# Tuning a minibinder against a RES domain-containing protein

The target is a RES domain-containing protein from Pseudomonadota.

Target sequence: MKLFRIGSSGPTWKPDDMTGAGAAAAPGRWNRPGEKVIYAAQTLAMAVLETAAHIDDGGLPLNKYVIEIDVPDDLWLGRTIVDPADLGGGWDAIPHGLASIEAGSGWYVGASSAIIELPSVIVPEERIVLINAQHADAARITTKVTRRYQYNLLFRHK

Starting binder: MKLVPVENEEAAVARFSNLGLNVEDASLDDLEAFEDDGNYYYAFLLIAADSSQEFDTSKAVAPEGYEIRGLAPMVLSGRNVLDVWLRKLPGAQ

Folding the sequences together gives this model.
């Protein structure tokens, strides 16, 4: 199974970092501080949209890369799948609240699977994917930085 | 980290193009500056002009007034590339 991420470099990690340190330091909608997860999508277009939703007026960031994530088929088939009906009210709130955090953190702490598939808030018909970097099977997941990705003015909010 | 404007981009490019690396005629691209918790960072790419030239990161030397925080060699579109992060030391230009 191939997943996609728009990754950025940082002062202490490379763009295809699989330690989950970035999300642990700056949590997303589905994880608590210190929880080492990687946010991904099943399509490049979805990964682009999920990242673009956070572009601010500081400018279009240039340190972005297309990351391909290769998941062994047995890990993908064993993933946890969560539908909107299984989530508490307010999972899609902006800013995010406890409903989404508790769902993601519960999966992370429970360590029942390396991978969880969750609904996208941006495109509700689509899915996002989280990888638990601390799960024993995470070492079987590999990555490749394929190219730079440059957002253009069509993504800039006026 | 917050993206901030690069002051005097030409001077910054000149200062950061020479990290003492053994790759001639590398170009500097994608220069950005960031602020985080009172620290100021520059991030950029060094791109080897020749596909046979690889960056030897063990030879990297920080510019005066800066420390190297990250060096990540990659191959992008058949070119050897080095992703560089520098932290500006207090009192530097």
């Amino acid at each position: 199974m191939k997943l996609f991420r728009i990754g950025s470099s940082g002062p202490t990690w490379k763009p295809d970092d699989m330690t989950g340190a970035g999300a642990a330091a700056a949590p997303g909608r589905w994880n608590r501080p210190g929880e080492k997860v990687i946010y991904a999508a099943q399509t490049l277009a979805m990964a682009v949209l999920e990242t673009a939703a956070h572009i601010d007026d500081g400018g279009l960031p240039l340190n972005k890369y297309v990351i391909e994530i290769d998941v062994p088929d047995d890990l993908w088939l064993g993933r946890t799948i969560v539908d909107p009906a299984d989530l508490g009210g307010g999972w899609d709130a902006i800013p995010h609240g406890l409903a989404s955090i508790e769902a993601g953190s519960g999966w992370y702490v429970g360590a029942s699977s390396a991978i969880i598939e969750l609904p996208s808030v941006i495109v509700p018909e689509e899915r996002i994917v989280l990888i638990n970097a601390q799960h024993a099977d995470a070492a079987r997941i590999t990555t490749k930085v394929t190219r730079r990705y440059q957002y253009n003015l069509l993504f800039r909010h006026k | 980290m917050k993206l901030v404007p690069v002051e005097n981009e030409e001077a910054a490019v000149a200062r950061f193009s020479n990290l003492g690396l053994n790759v001639e005629d590398a170009s500097l691209d994608d220069l950005e500056a960031f602020e985080d918790d009172g620290n100021y960072y520059y991030a950029f790419l060094l791109i080897a002009a020749d596909s046979s030239q690889e960056f030897d990161t063990s030879k990297a030397v920080a510019p005066e007034g800066y420390e190297i925080r990250g060096l990540a060699p990659m191959v992008l579109s058949g070119r050897n590339v080095l992703d560089v992060w520098l932290r500006k030391l207090p009192g530097a230009q």

All structures here are computed, and each change in binding reflects how a prediction model rates the variant's interface, not a measurement.

1. What do A49R, M74F and D83E do to the starting binder? Predicted affinity falls, so the start remains the reference, the design to beat. Binder M74 rests against target P15, Y65 and V145, and binder D83 hydrogen-bonds to target S9 and Y65, while A49 has no steady contact. The variant cannot be placed reliably, so crowding by the larger side chains is only a guess.

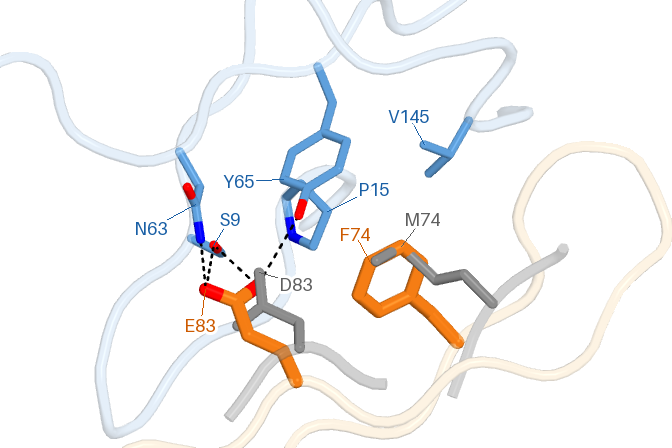
M74F and D83E near target S9, P15, Y65 and V145, with old side chains gray, new ones orange and target residues blue. Each close-up shows one of several predicted models, with close polar atoms joined by dashes; the text counts only contacts that most of the models share.

2. How does the binder fare with D29E, I47W and A72R? It comes out far ahead in the prediction and becomes the reference. Binder E29 keeps the salt bridge to target R148, and W47 lies against that arginine, where isoleucine had no steady contact. Binder A72 touched only target K14; R72 also packs against W13 and hydrogen-bonds to the backbone of G10 and W13. Longer reach plausibly helps at both sites, though no single mutation can be credited.

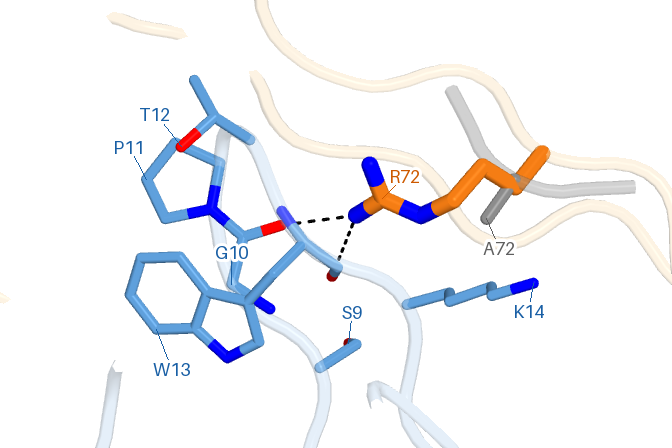
A72R beside target G10, W13 and K14.

3. What follows from R72L and L76Y? The calculation strongly disfavors the pair, and gives no trustworthy bound structure. Leucine cannot make the hydrogen bonds that binder R72 offers the target backbone, and tyrosine may fit poorly where binder L76 meets target Y65 and V145.

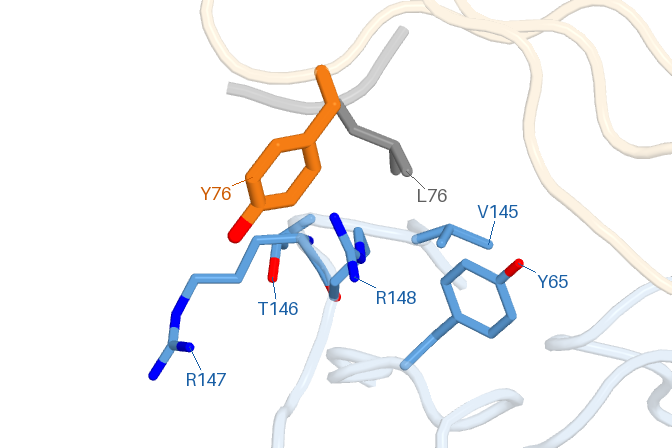
L76Y overlaid on the reference pose, near target Y65 and V145.

4. Where do E32T, R69V and G70M leave the design? Far behind in the prediction. Binder T32 still touches target L62 but lacks the glutamate's hydrogen bonds to the backbone of L62 and N63. Binder V69 only grazes target P11, while M70 presses against target G10 and P11. The binder shifts, gaining hydrogen bonds elsewhere but losing its E29 salt bridge and the packing of its M1 and Y41 on target P11. These losses appear to outweigh the gains.

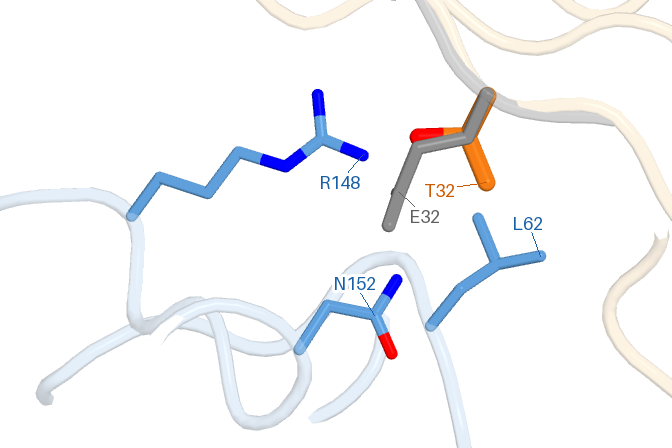
E32T near target L62 and R148, with the old binder laid onto the new pose.

5. Do D30E and L45F raise or lower predicted affinity? They lower it sharply. In the reference, binder D30 touches target L62 and forms a salt bridge with R148, while binder L45 contacts target Y65 and R148. Both mutations keep the general chemistry but add size, which may suggest limited room, although the variant's placement is too uncertain to tell.

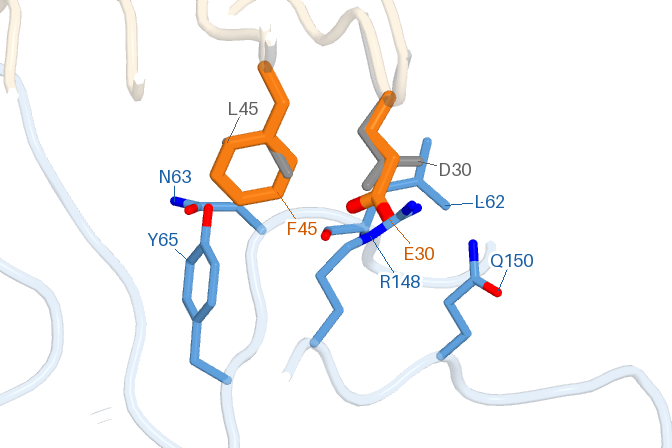
D30E and L45F overlaid on the reference pose, near target L62, Y65 and R148.

6. What if L45F comes with R72E and L76V? Predicted affinity is much lower, and no dependable binding mode emerges. Glutamate cannot donate the hydrogen bonds that binder R72 makes to the target backbone, and valine has less reach than binder L76 toward target Y65 and V145. The share due to L45F remains unknown.

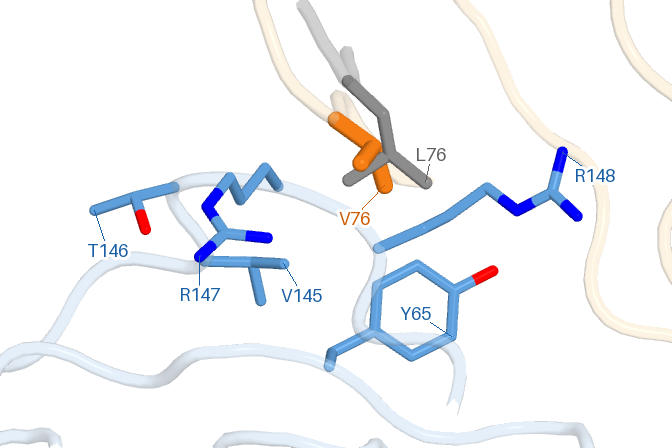
L76V beside target Y65, V145 and R147.

7. How does the calculation treat R72Y with W85N? It disfavors them heavily, leaving the complex unresolved. Binder W85 lies across target S9, G10 and P11, hydrogen-bonding to S9 and the G10 backbone. Asparagine offers far less surface, and tyrosine is unlikely to reproduce the bonds of binder R72, so two holds on the same target loop probably weaken together.

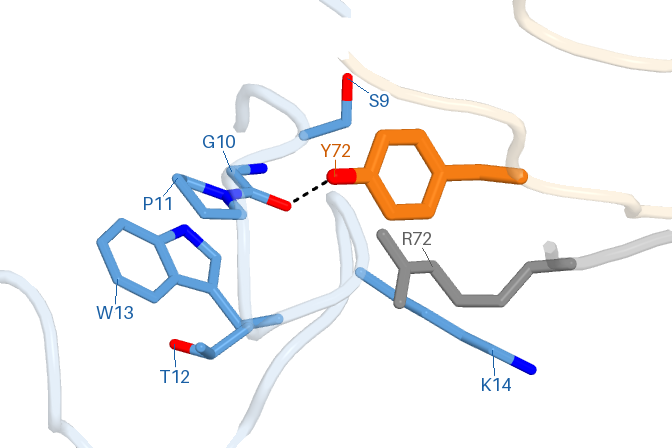
R72Y beside target G10, W13 and K14.

8. What is the effect of L31E and L76Q? The variant comes out far behind, with no reliable predicted placement. Binder L31 only brushes target L62, whereas binder L76 sits against target Y65 and V145. Polar replacements may suit these largely nonpolar neighbors poorly, or may disturb the binder's own fold.

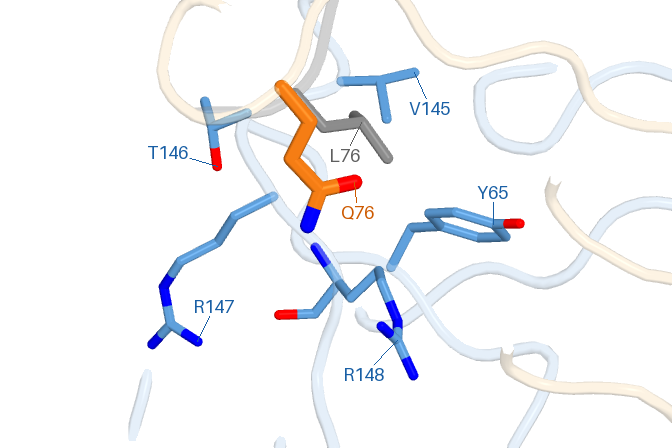
L76Q overlaid on the reference pose, near target Y65 and V145.

9. Which way do R69A and S77E move the prediction? Predicted affinity rises, and both mutations join the reference. Binder A69 only skims target P11, where arginine packed, and E77 stays as marginal to target T146 and R147 as serine was. Elsewhere, binder M1, L3 and F34 gain contacts with target W13, P61 and N63, respectively, while binder L45, L76 and W85 each give up an interaction. This mixed exchange does not clearly explain the gain.

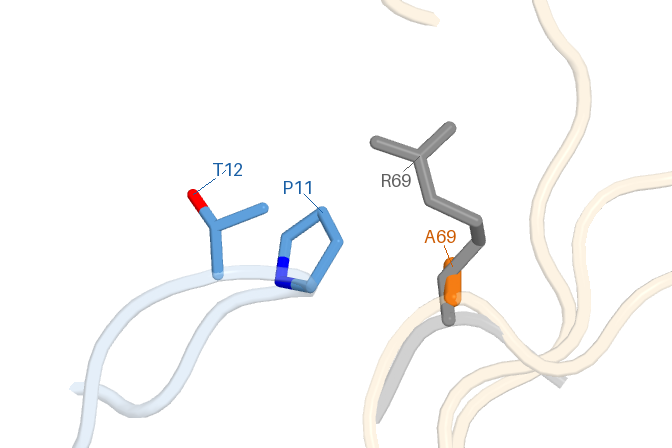
R69A beside target P11 and T12.

10. What happens with E32H and W85M? Predicted affinity falls steeply, and the model cannot settle on a complex. Histidine may miss the bonds from binder E32 to the backbone of target L62 and N63. Methionine is hydrophobic, but lacks the flat ring and NH group that binder W85 presents to the target's S9–P11 stretch.

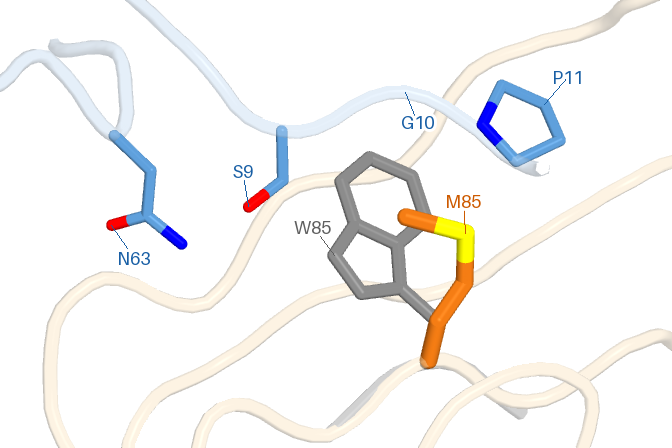
W85M beside target S9, G10 and P11.

11. How do W47E and W85S compare with the two tryptophans? The calculation strongly disfavors them. Glutamate could in principle pair with target R148, against which binder W47 packs, but no credible structure supports this. Serine cannot cover target S9, G10 and P11 as binder W85 does, so lost aromatic packing is a likely contributor.

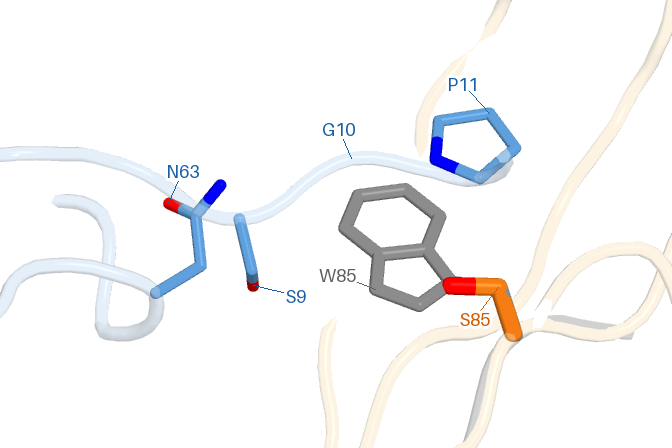
W85S overlaid on the reference pose, near target S9, G10 and P11.

12. What comes of the conservative pair L76I and D83E? Predicted affinity is lower. Binder I76 touches target V145 instead of Y65, and binder E83 bonds to target Y65 as well as S9. Target R148 gains a salt bridge with binder E32 but loses its contacts with binder E29 and W47. The added hydrogen bond apparently does not offset this rearrangement.

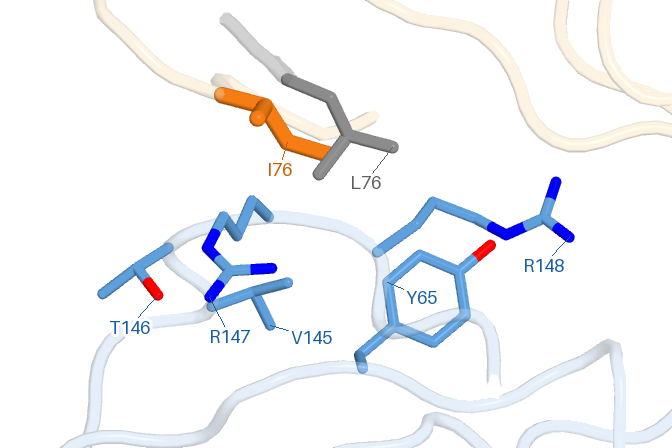
L76I beside target Y65, V145 and R148.

13. Where does a variant with E29Q, W47Y and A69H land? Behind the reference in the prediction. Neutral binder Q29 loses the salt bridge to target R148, and Y47 hardly reaches that residue. Binder H69 does pack against target P11, and binder W85 regains its bond to target S9, but the looser hold on R148 probably matters more.

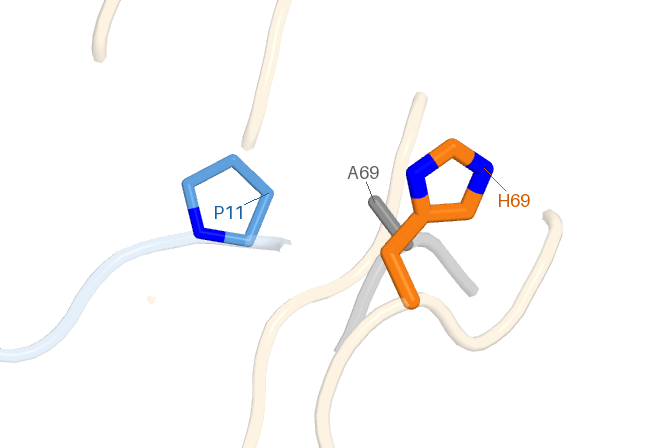
A69H beside target P11.

14. How does the design respond to L45V and D83G? Its predicted affinity is far lower. Valine shortens the side chain that meets target R148, and glycine removes the one that bonds to target S9. Glycine may also destabilize the binder's strand, though without a convincing complex these remain inferences.

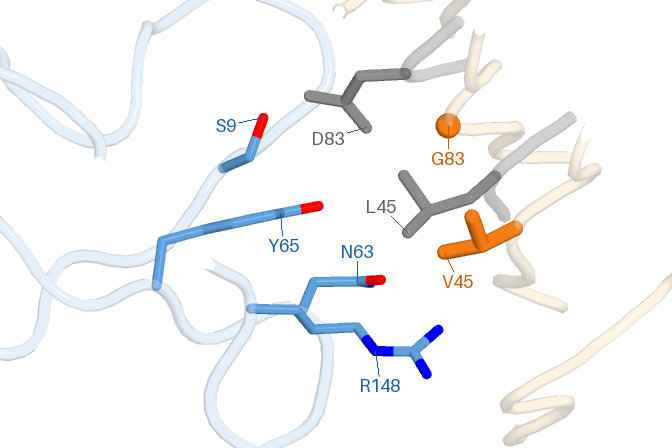
L45V and D83G near target S9, Y65 and R148.

15. What does the calculation make of E32Q, A69V and D83E? It disfavors them. Binder Q32 bonds to the backbone of target L60 and L62 rather than L62 and N63. Binder V69 packs against target P11, and E83 adds a bond to target Y65. Meanwhile, binder L3 and W85 lose packing on target P61 and S9, respectively. The contacts alone give no clear cause.

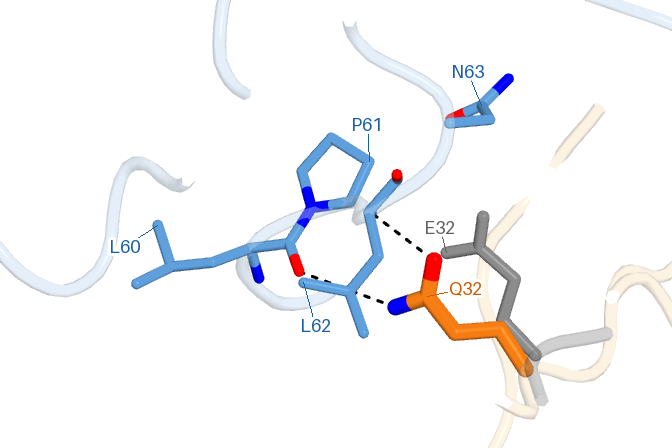
E32Q beside target L60, P61, L62 and N63.

16. Do E32R and L45H come out ahead or behind? Far behind in the prediction. Binder R32 bonds to target N63 but gives up the glutamate's backbone bonds and its packing on L62. Binder H45 stays against target R148 and adds a bond to Y65. Losing an acceptor for the target backbone may be costly, as may placing a polar ring where leucine sat.

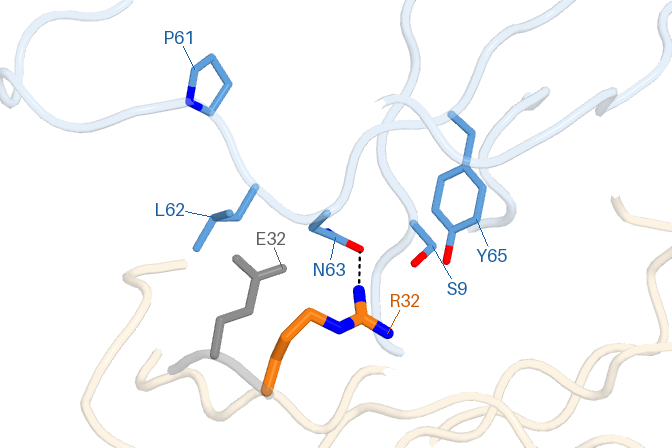
E32R beside target L62, N63 and Y65.

17. What do L3R and G70A bring? Predicted affinity is higher, and both are carried forward. Binder L3 simply packed against target G59 and P61. Arginine keeps the P61 contact, forms a salt bridge with target D56 and hydrogen-bonds to the backbone of G58 and G59. Binder A70 only lightly touches target G10 and P11, so the new polar contacts offer a plausible explanation, although neither mutation is tested alone.

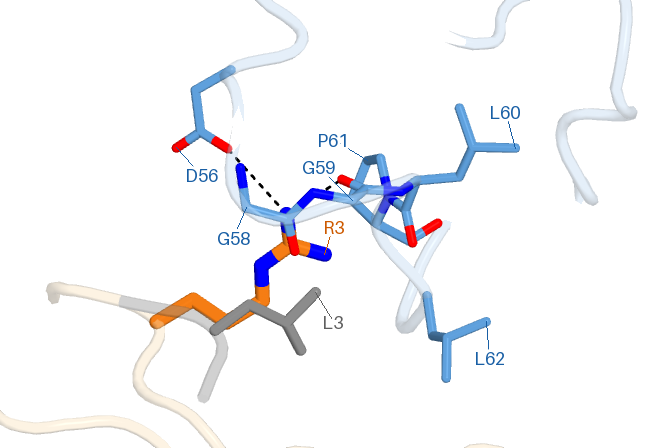
L3R beside target D56, G58, G59 and P61.

Variant 17 is the best design overall. It carries L3R, D29E, I47W, R69A, G70A, A72R and S77E, has a confidently modelled interface and comes out far ahead of the start in the prediction.

Final binder: MKRVPVENEEAAVARFSNLGLNVEDASLEDLEAFEDDGNYYYAFLLWAADSSQEFDTSKAVAPEGYEIAALRPMVLEGRNVLDVWLRKLPGAQ

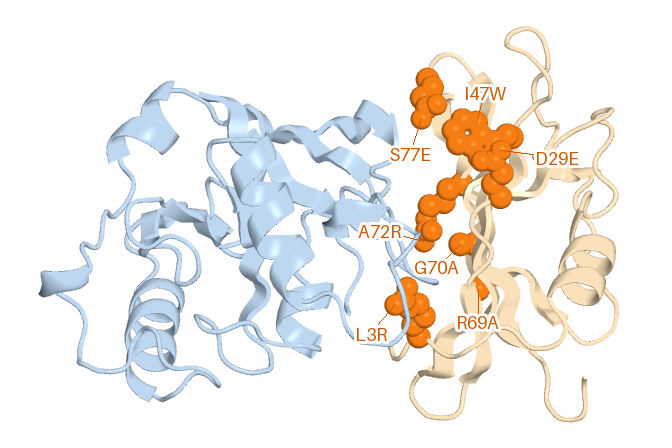
The final complex, with the target pale blue, the binder pale orange and side chains that differ from the start as orange spheres.

What does this target want from a binder? Because mutations always come in groups, the preferences at each position are inferred. Along the target's S9–K14 loop, the predictions favor tryptophan at binder position 85 for broad packing, arginine at 72 for backbone hydrogen bonds and aspartate at 83 to meet target S9. Binder M1 and Y41 help cover target P11, with small alanines at binder positions 69 and 70.

Around target R148, the predictions favor acidic side chains at binder positions 29 and 30, backed by leucine at 45 and tryptophan at 47. The target's D56–N63 loop is best matched by arginine at binder position 3 and glutamate at 32, both engaging its backbone. Against target Y65, nonpolar methionine and leucine are favored at binder positions 74 and 76.

The predictions argue against replacing binder E32, L45, R72, L76, D83 or W85, even with similar residues. They also disfavor variants that pick up new contacts while giving up the salt bridge between binder E29 and target R148.